# Reading an antibody interface with a peptidyl-prolyl cis-trans isomerase

The starting design is an antibody Fv that sets its heavy-chain CDR3 loop into a hydrophobic patch on a peptidyl-prolyl cis-trans isomerase.

Target: MRVHYTGTTDDGVTFDSSREREPLEFTMGQGQLIPGFEKAVEGMTVGDSTTVRIPAEEAYGEVRDEMVVDVERGKFPEDITPEVGLQLQIQQPNGQPMPVVVKAVNDTHVTLDANHPLAGQALNFDIELVEIK

Starting design: VH: QVQLQQSGPELVKPGASVKMSCKASGYSITVGITGWVKQRTGQGLEWIGEIFLAFDWIYYNEKFKDKATLTADKSSNTAYMQLSSLTSEDSAVYFCARGRTVMIPVFEYWGQGTTVTVSS VL: DIELTQSPASLSASVGETVTITCRASGNIDNDLAWYQQKQGKSPQLLVYKASILADGVPSRFSGSGSGTQYSLKINSLQPEDFGSYYCQHREDDYYLTFGGGTKLEIK

A model of the two together, with the target as the first chain:
Amino acid sequence: MRVHYTGTTDDGVTFDSSREREPLEFTMGQGQLIPGFEKAVEGMTVGDSTTVRIPAEEAYGEVRDEMVVDVERGKFPEDITPEVGLQLQIQQPNGQPMPVVVKAVNDTHVTLDANHPLAGQALNFDIELVEIK
Amino acid sequence: QVQLQQSGPELVKPGASVKMSCKASGYSITVGITGWVKQRTGQGLEWIGEIFLAFDWIYYNEKFKDKATLTADKSSNTAYMQLSSLTSEDSAVYFCARGRTVMIPVFEYWGQGTTVTVSS
Amino acid sequence: DIELTQSPASLSASVGETVTITCRASGNIDNDLAWYQQKQGKSPQLLVYKASILADGVPSRFSGSGSGTQYSLKINSLQPEDFGSYYCQHREDDYYLTFGGGTKLEIK
């Protein structure tokens, strides 16, 4: 199948689109795309367009609470001023850095979130089926 | 047509910094992923990192987190990479690349590369 | 972390032959594997993704296969334009992208 699509979050951020390039080509039933997207394309015919809202559990999943941690303010490096929205990479015990975003700051703790930016987000797709095969 | 046009070659001295550009056309740099890849002469590909500009989210390979700085400018549709504290190990061709989709984040479109030569 | 080991590191073959290049992952990667071709002096080009799906415009003489930890790129009826290097690639946990060490294919 070949489709044109535009993906937006509920708050209107466009995170991906094929509209300015060649249609996305994929094969149904091989798990190439997120399940909600493939499900929305099932039953479409060439020339069909649909707008679908795919809930987070059918997209990138819910926010995983174990990926959200509080760090004591005193353990935070003195040369970094934590602010909500600040992106950092932290050292994991296995040696690979993990990207995190500062979600909250208070007098005692900084809350860091290592979830994928699309985790917990419902995704809105405008999909146009351009070609089969 | 999607194109990534990279800045020209750089001849630089050890200890200096260099900033290279990757101008996108045929799409907005705010959609999808822009990645950066290093290739030393006669060697393989190394992933440096990538930017998901819609969310201002940047990933770095640990090897490059203190070497490379990724930025982008939405108004000029251009991604940038700065390399700092250059050594001979940094002499390479550097590619920018665009992901196919966030659902399949493989690099479908590539810039022509920027050659950096670090010489004393 | 997942490591990718390509073999062979280099090979020579004649036009019209069939060649197979392999990529071994240090752990199960569930077909999350891509193949890239790089002709000498050029940028890499995507050939295959999700282990077996050809990218747009890639000739049908290329095919990817494999599962679990073992993956292959096969080139049927080798053409002169197939000269170059081939790289496998995996993305771990939506974060880190790893390339294999590469396979250099020389046409006799």

H: and L: mark the binder's heavy and light chains; unprefixed residues belong to the target. Numbering is sequential along each chain.

H:Met103 lies against Leu33, Ile34, Phe37 and Phe125. The CDR2 aromatics H:Phe52, H:Phe55 and H:Trp57 cover a surface around Phe15, Pro117 and Leu118, while light-chain CDR2 meets Gln32.

All structures and binding changes here are computed, not measured. Each mutant is built on and compared with the baseline, the best design so far.

## H:V31T + H:T101M + L:I53Y

H:Val31 touches Thr14, Phe15 and Asp16, H:Thr101 touches Leu24, and L:Ile53 meets Gln32. What follows from adding a hydroxyl to the first and enlarging the others?

Prediction: The mutant comes out ahead and becomes the baseline. H:Met101 nestles among Phe15, Asp16, Tyr60 and Leu118, L:Tyr53 hydrogen-bonds to Gln30, and H:Thr31 leaves Thr14. Better nonpolar burial may contribute, though the substitutions are not separated here.

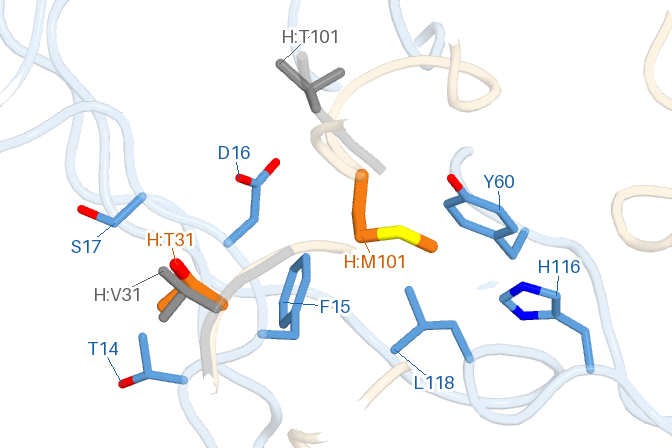
H:T101M + H:V31T near Phe15, Asp16 and Tyr60, with old side chains gray, new ones orange and target residues blue. Dashes in these pictures mark polar contacts in a single prediction; the text goes by what most predictions agree on, which may be fewer bonds.

## H:R98K

H:Arg98 sits near the similarly charged Arg21. Does lysine make a difference?

Prediction: The substitution is neutral, and the baseline stands. Lysine keeps a positive charge beside Arg21, so any repulsion probably persists.

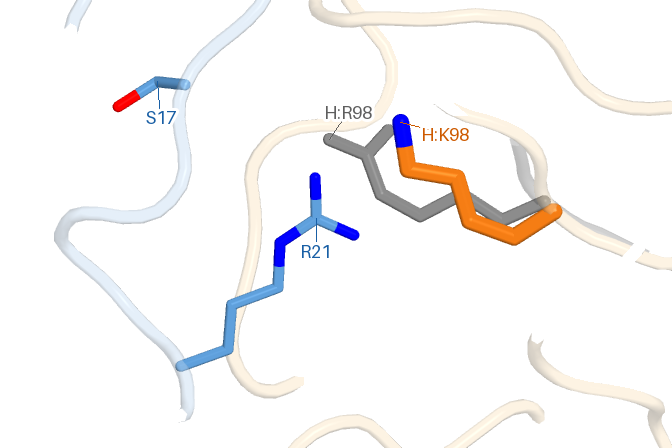
H:R98K beside Ser17 and Arg21.

## L:E92D

L:Glu92, in CDR3, has no lasting contact with the target. Does shortening it matter?

Prediction: The modelled interface improves, and L:Asp92 is kept. It makes no lasting contact either, although H:Trp57 shifts toward His116 and L:Tyr95 reaches Tyr60. Direct contacts do not explain the gain.

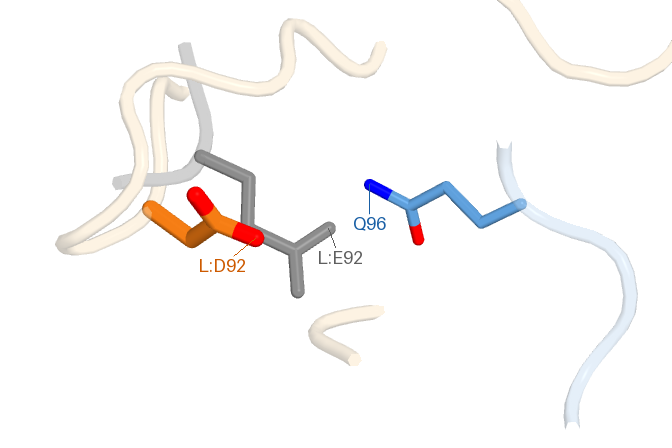
L:E92D shown with the target's Gln96.

## H:F55V + H:I58T + H:Y59F

H:Phe55 covers Thr9, Val13, Pro117 and Leu118. The H:Ile58 backbone hydrogen-bonds to Gln89, while H:Tyr59 bonds to Gln96 and touches Pro99. How does CDR2 respond to trimming all three?

Prediction: There is a large loss, and the mutant is dropped. It cannot be placed reliably on the target, so contacts offer no explanation.

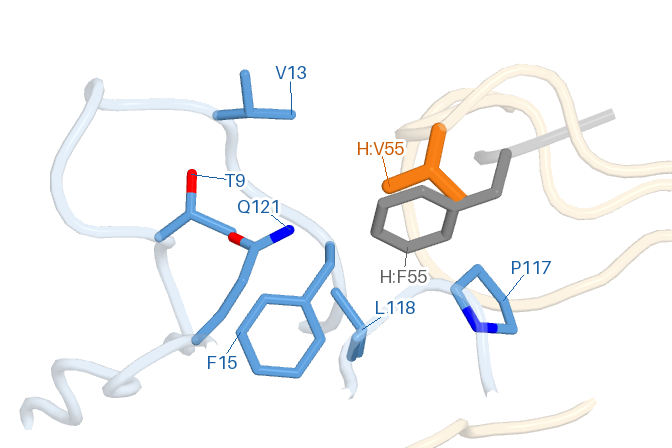
H:F55V with Val13, Pro117 and Leu118.

## L:Y49L

The framework residue L:Tyr49 rests against Gln32 and hydrogen-bonds to it. What does leucine do here?

Prediction: Modelled affinity is higher, and L:Leu49 joins the baseline. It touches Gln32 without the hydrogen bond, while L:Tyr53 reaches Phe26 and the Glu25 backbone. The smaller residue may give that neighbouring tyrosine room to settle.

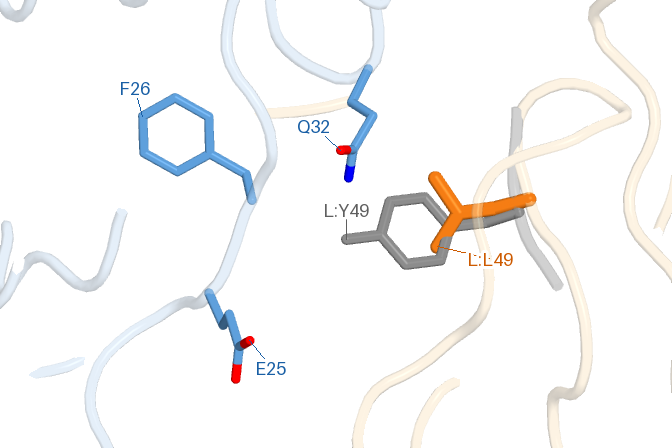
L:Y49L near Glu25, Phe26 and Gln32.

## H:D56N + L:Y96Q

H:Asp56 grazes Gln87, and L:Tyr96 only brushes the target's Gln96. How do amides fare at these edges?

Prediction: The pair is beneficial and is carried forward. L:Gln96 lies against the target's Gln96 and hydrogen-bonds to it, whereas H:Asn56 stays marginal. Amide pairing is a plausible reason, but either substitution could be responsible.

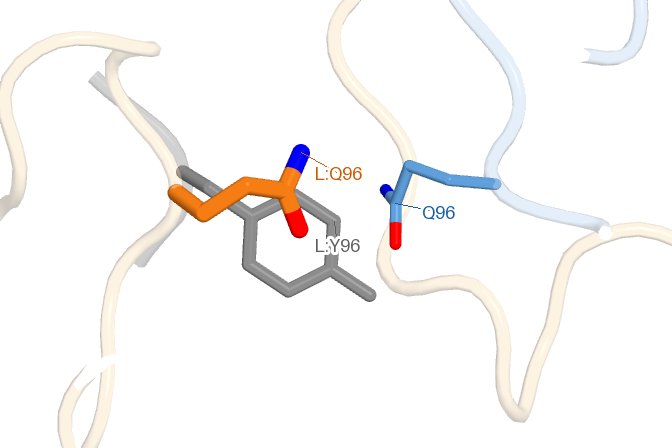
L:Y96Q beside the target's Gln96.

## H:G26R + H:R98Q

H:Gly26 skirts Glu20 and Arg21, and H:Arg98 still faces Arg21. What if CDR1 gains a charge while CDR3 gives one up?

Prediction: This mutant comes out ahead, and both substitutions stay. H:Gln98 hydrogen-bonds to Arg21, while H:Arg26 remains peripheral. Relief of repulsion would fit the neutral lysine result, though H:Arg26 may also contribute.

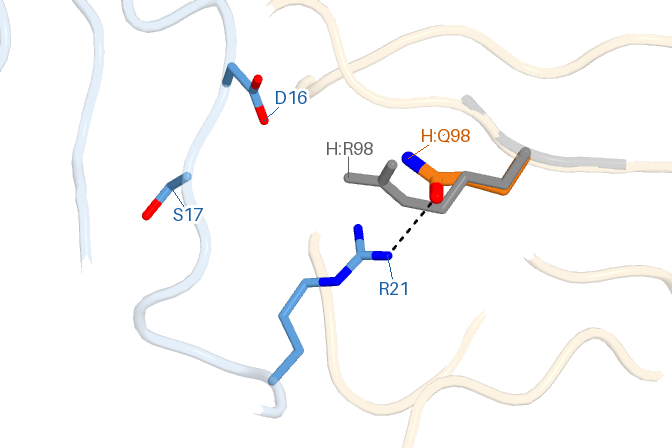
H:R98Q near Asp16, Ser17 and Arg21.

## H:F55R + H:N56T + L:L49A

H:Phe55 lies on Val13, Pro117 and Leu118, H:Asn56 grazes Gln87, and L:Leu49 meets Gln32. What happens with arginine, threonine and alanine in their places?

Prediction: The modelled interface deteriorates sharply, so the baseline holds. H:Arg55 forms a salt bridge with Asp11 and hydrogen bonds to Thr9 and Gln121, but leaves Val13 and Leu118. L:Ala49 loses Gln32. The polar contacts probably fail to repay the lost packing.

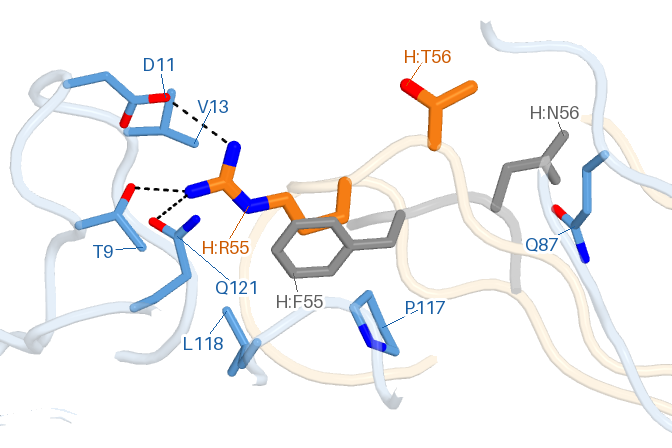
H:F55R + H:N56T with Asp11, Val13, Gln87 and Pro117.

## H:R26H

H:Arg26 hardly reaches Glu20 and Arg21. Does histidine behave differently?

Prediction: Computed affinity is essentially unchanged, and arginine stays. Histidine is equally peripheral, suggesting that a full positive charge matters little here.

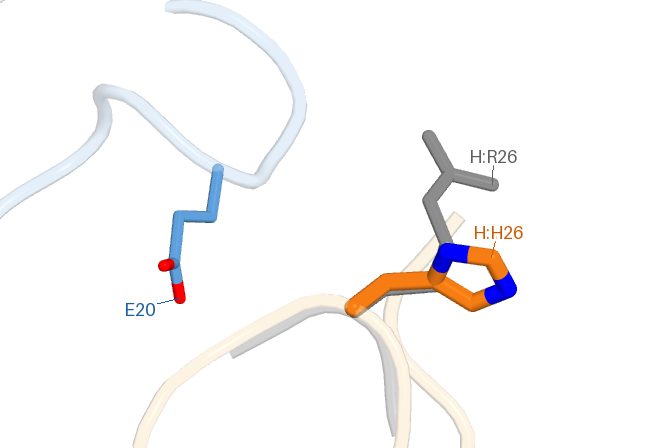
H:R26H near Glu20.

## H:F55R + L:L49N

H:Phe55 covers its nonpolar patch, and L:Leu49 touches Gln32. How does arginine fare when paired with asparagine, leaving H:Asn56 alone?

Prediction: The mutant falls far behind and is set aside. H:Arg55 pairs with Asp11 and retains Pro117 and Leu118 but loses Val13, while L:Asn49 disengages. Poorer packing is again plausible, although neither arginine mutant separates the two sites.

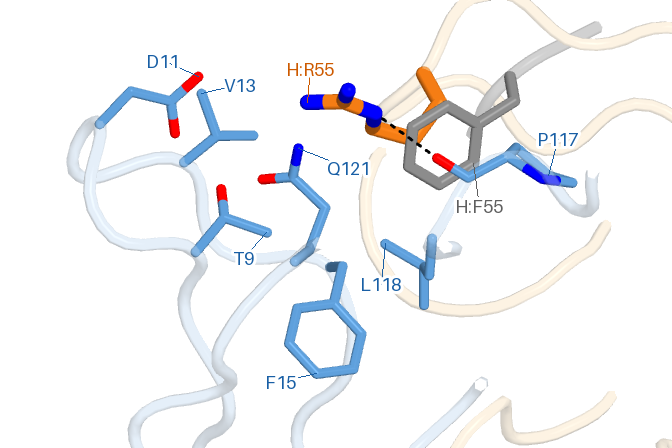
H:F55R among Asp11, Val13, Pro117 and Leu118.

## H:M101T

H:Met101 sits among Phe15, Asp16, Tyr60 and Leu118. What does restoring the original threonine do?

Prediction: Modelled affinity is much lower, so methionine remains. Threonine keeps the backbone hydrogen bonds to Asp16 and Tyr60 and adds a side-chain bond to Asp16, but the packing disappears. This lone substitution suggests that filling the space with a long nonpolar side chain outweighs extra hydrogen bonding.

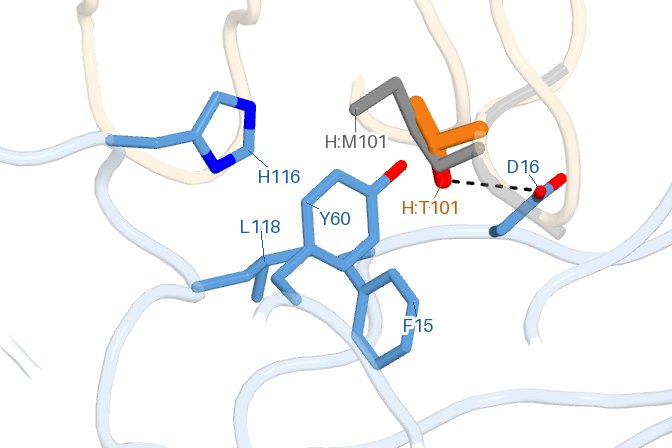
H:M101T among Phe15, Asp16, Tyr60 and Leu118.

## H:F52Y + H:V102L + L:Y53R

H:Phe52 touches Phe15 and His116 through Leu118, H:Val102 meets Tyr5, Phe37 and Phe125, and L:Tyr53 engages Gln30 and Gln32. What comes of adding a hydroxyl, a carbon and a charge, respectively?

Prediction: The combination is strongly deleterious and is discarded. No dependable binding arrangement emerges. Crowding around H:Leu102 is conceivable, but there are no contacts to check this against.

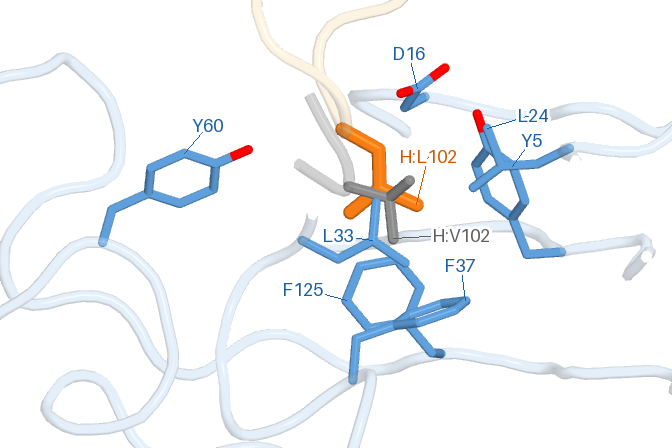
H:V102L with Tyr5, Phe37 and Phe125.

## H:F55W

H:Phe55 rests on Val13, Pro117 and Leu118. How does a larger aromatic compare?

Prediction: Tryptophan comes out behind, and phenylalanine is retained. The new ring also reaches Thr9 and Phe15, but H:Ile104 and L:Tyr95 both lose Tyr60. Its bulk may shift the binder at the expense of packing elsewhere.

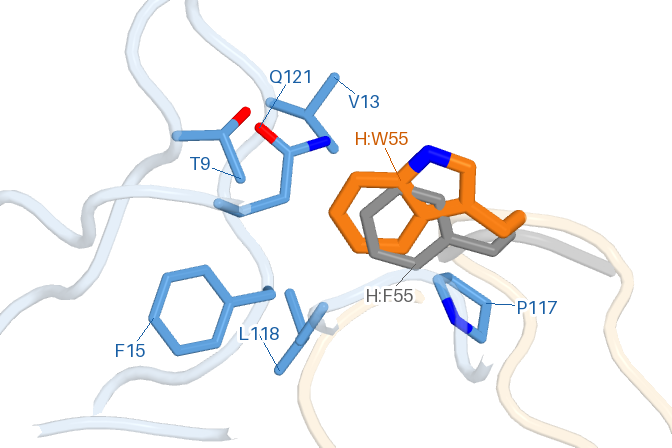
H:F55W near Thr9, Val13, Phe15 and Pro117.

## H:T31I + L:L49Y + L:Y53I

H:Thr31 contacts Phe15 and Asp16, L:Leu49 and L:Tyr53 share Gln32, and L:Tyr53 bonds to the Gln30 backbone. What if the threonine becomes isoleucine and both light-chain positions revert?

Prediction: A large loss leaves the baseline in place. H:Ile31 trades Phe15 for Ser17. L:Tyr49 regains its hydrogen bond to Gln32, but L:Ile53 makes none to Gloss-prone Gln30. Losing either the Phe15 contact or the Gln30 bond could contribute.

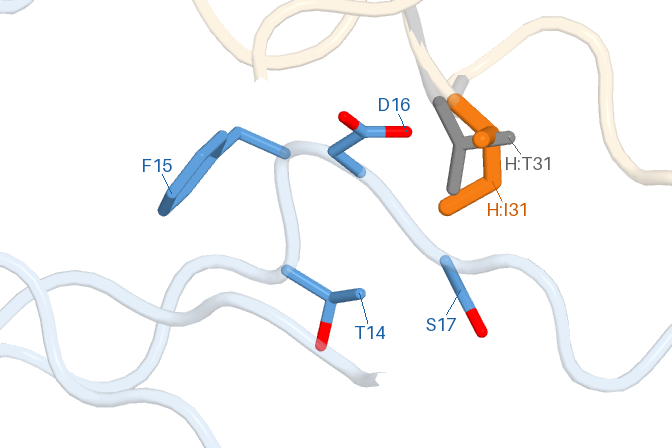
H:T31I beside Phe15, Asp16 and Ser17.

## H:G32H + H:F52I

H:Gly32 hydrogen-bonds to Phe15 backbone to backbone, and H:Phe52 spans Phe15 and His116 through Leu118. What happens when the first grows and the second shrinks?

Prediction: The modelled interface deteriorates, and neither substitution is kept. H:His32 bonds to Arg21 instead of Phe15, while H:Ile52 retains only His116. A looser hold around Phe15 is a likely cause, with either substitution implicated.

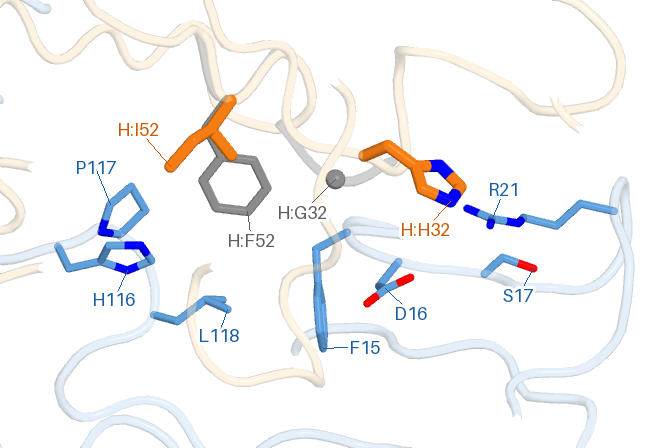
H:F52I + H:G32H with Phe15, Arg21 and His116.

## The resulting design

The best design carries H:G26R + H:V31T + H:D56N + H:R98Q + H:T101M + L:Y49L + L:I53Y + L:E92D + L:Y96Q. It comes out far ahead of the start in the prediction, with a confidently modelled interface.

Final design: VH: QVQLQQSGPELVKPGASVKMSCKASRYSITTGITGWVKQRTGQGLEWIGEIFLAFNWIYYNEKFKDKATLTADKSSNTAYMQLSSLTSEDSAVYFCAQGRMVMIPVFEYWGQGTTVTVSS VL: DIELTQSPASLSASVGETVTITCRASGNIDNDLAWYQQKQGKSPQLLVLKASYLADGVPSRFSGSGSGTQYSLKINSLQPEDFGSYYCQHRDDDYQLTFGGGTKLEIK

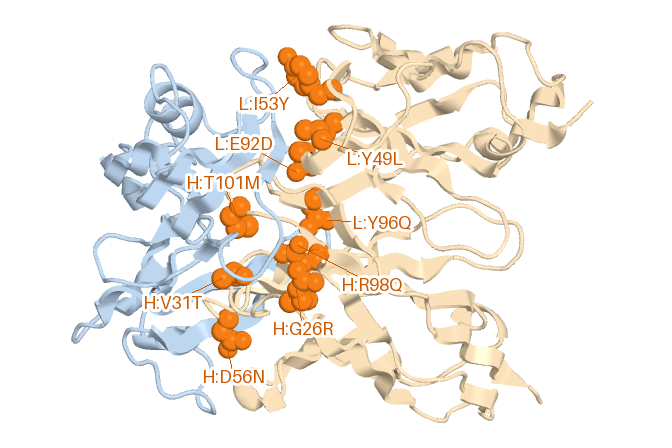
The final complex, with the target pale blue, the binder pale orange and side chains that differ from the start as orange spheres.

## What this target wants

The predictions favor a nonpolar core in heavy-chain CDR3. The clearest case is H:Met101, whose long side chain fits among Phe15, Tyr60 and Leu118. Beside it, H:Val102 meets Tyr5, Phe37 and Phe125, and backbone hydrogen bonds secure the loop.

They also favor aromatics around Pro117: H:Phe52, H:Trp57 and H:Phe55, the last preferred over tryptophan. At the rim, L:Leu49 suits Gln32, and L:Asp92 helps for unclear reasons. Support for neutral H:Gln98 beside Arg21, small H:Gly32 against Phe15, L:Tyr53 at Gln30 and the L:Gln96 amide comes only from combined substitutions.

The modelled results argue against trading nonpolar packing for polar contacts, enlarging a ring that already fits and, more tentatively, keeping a positive charge at H:98.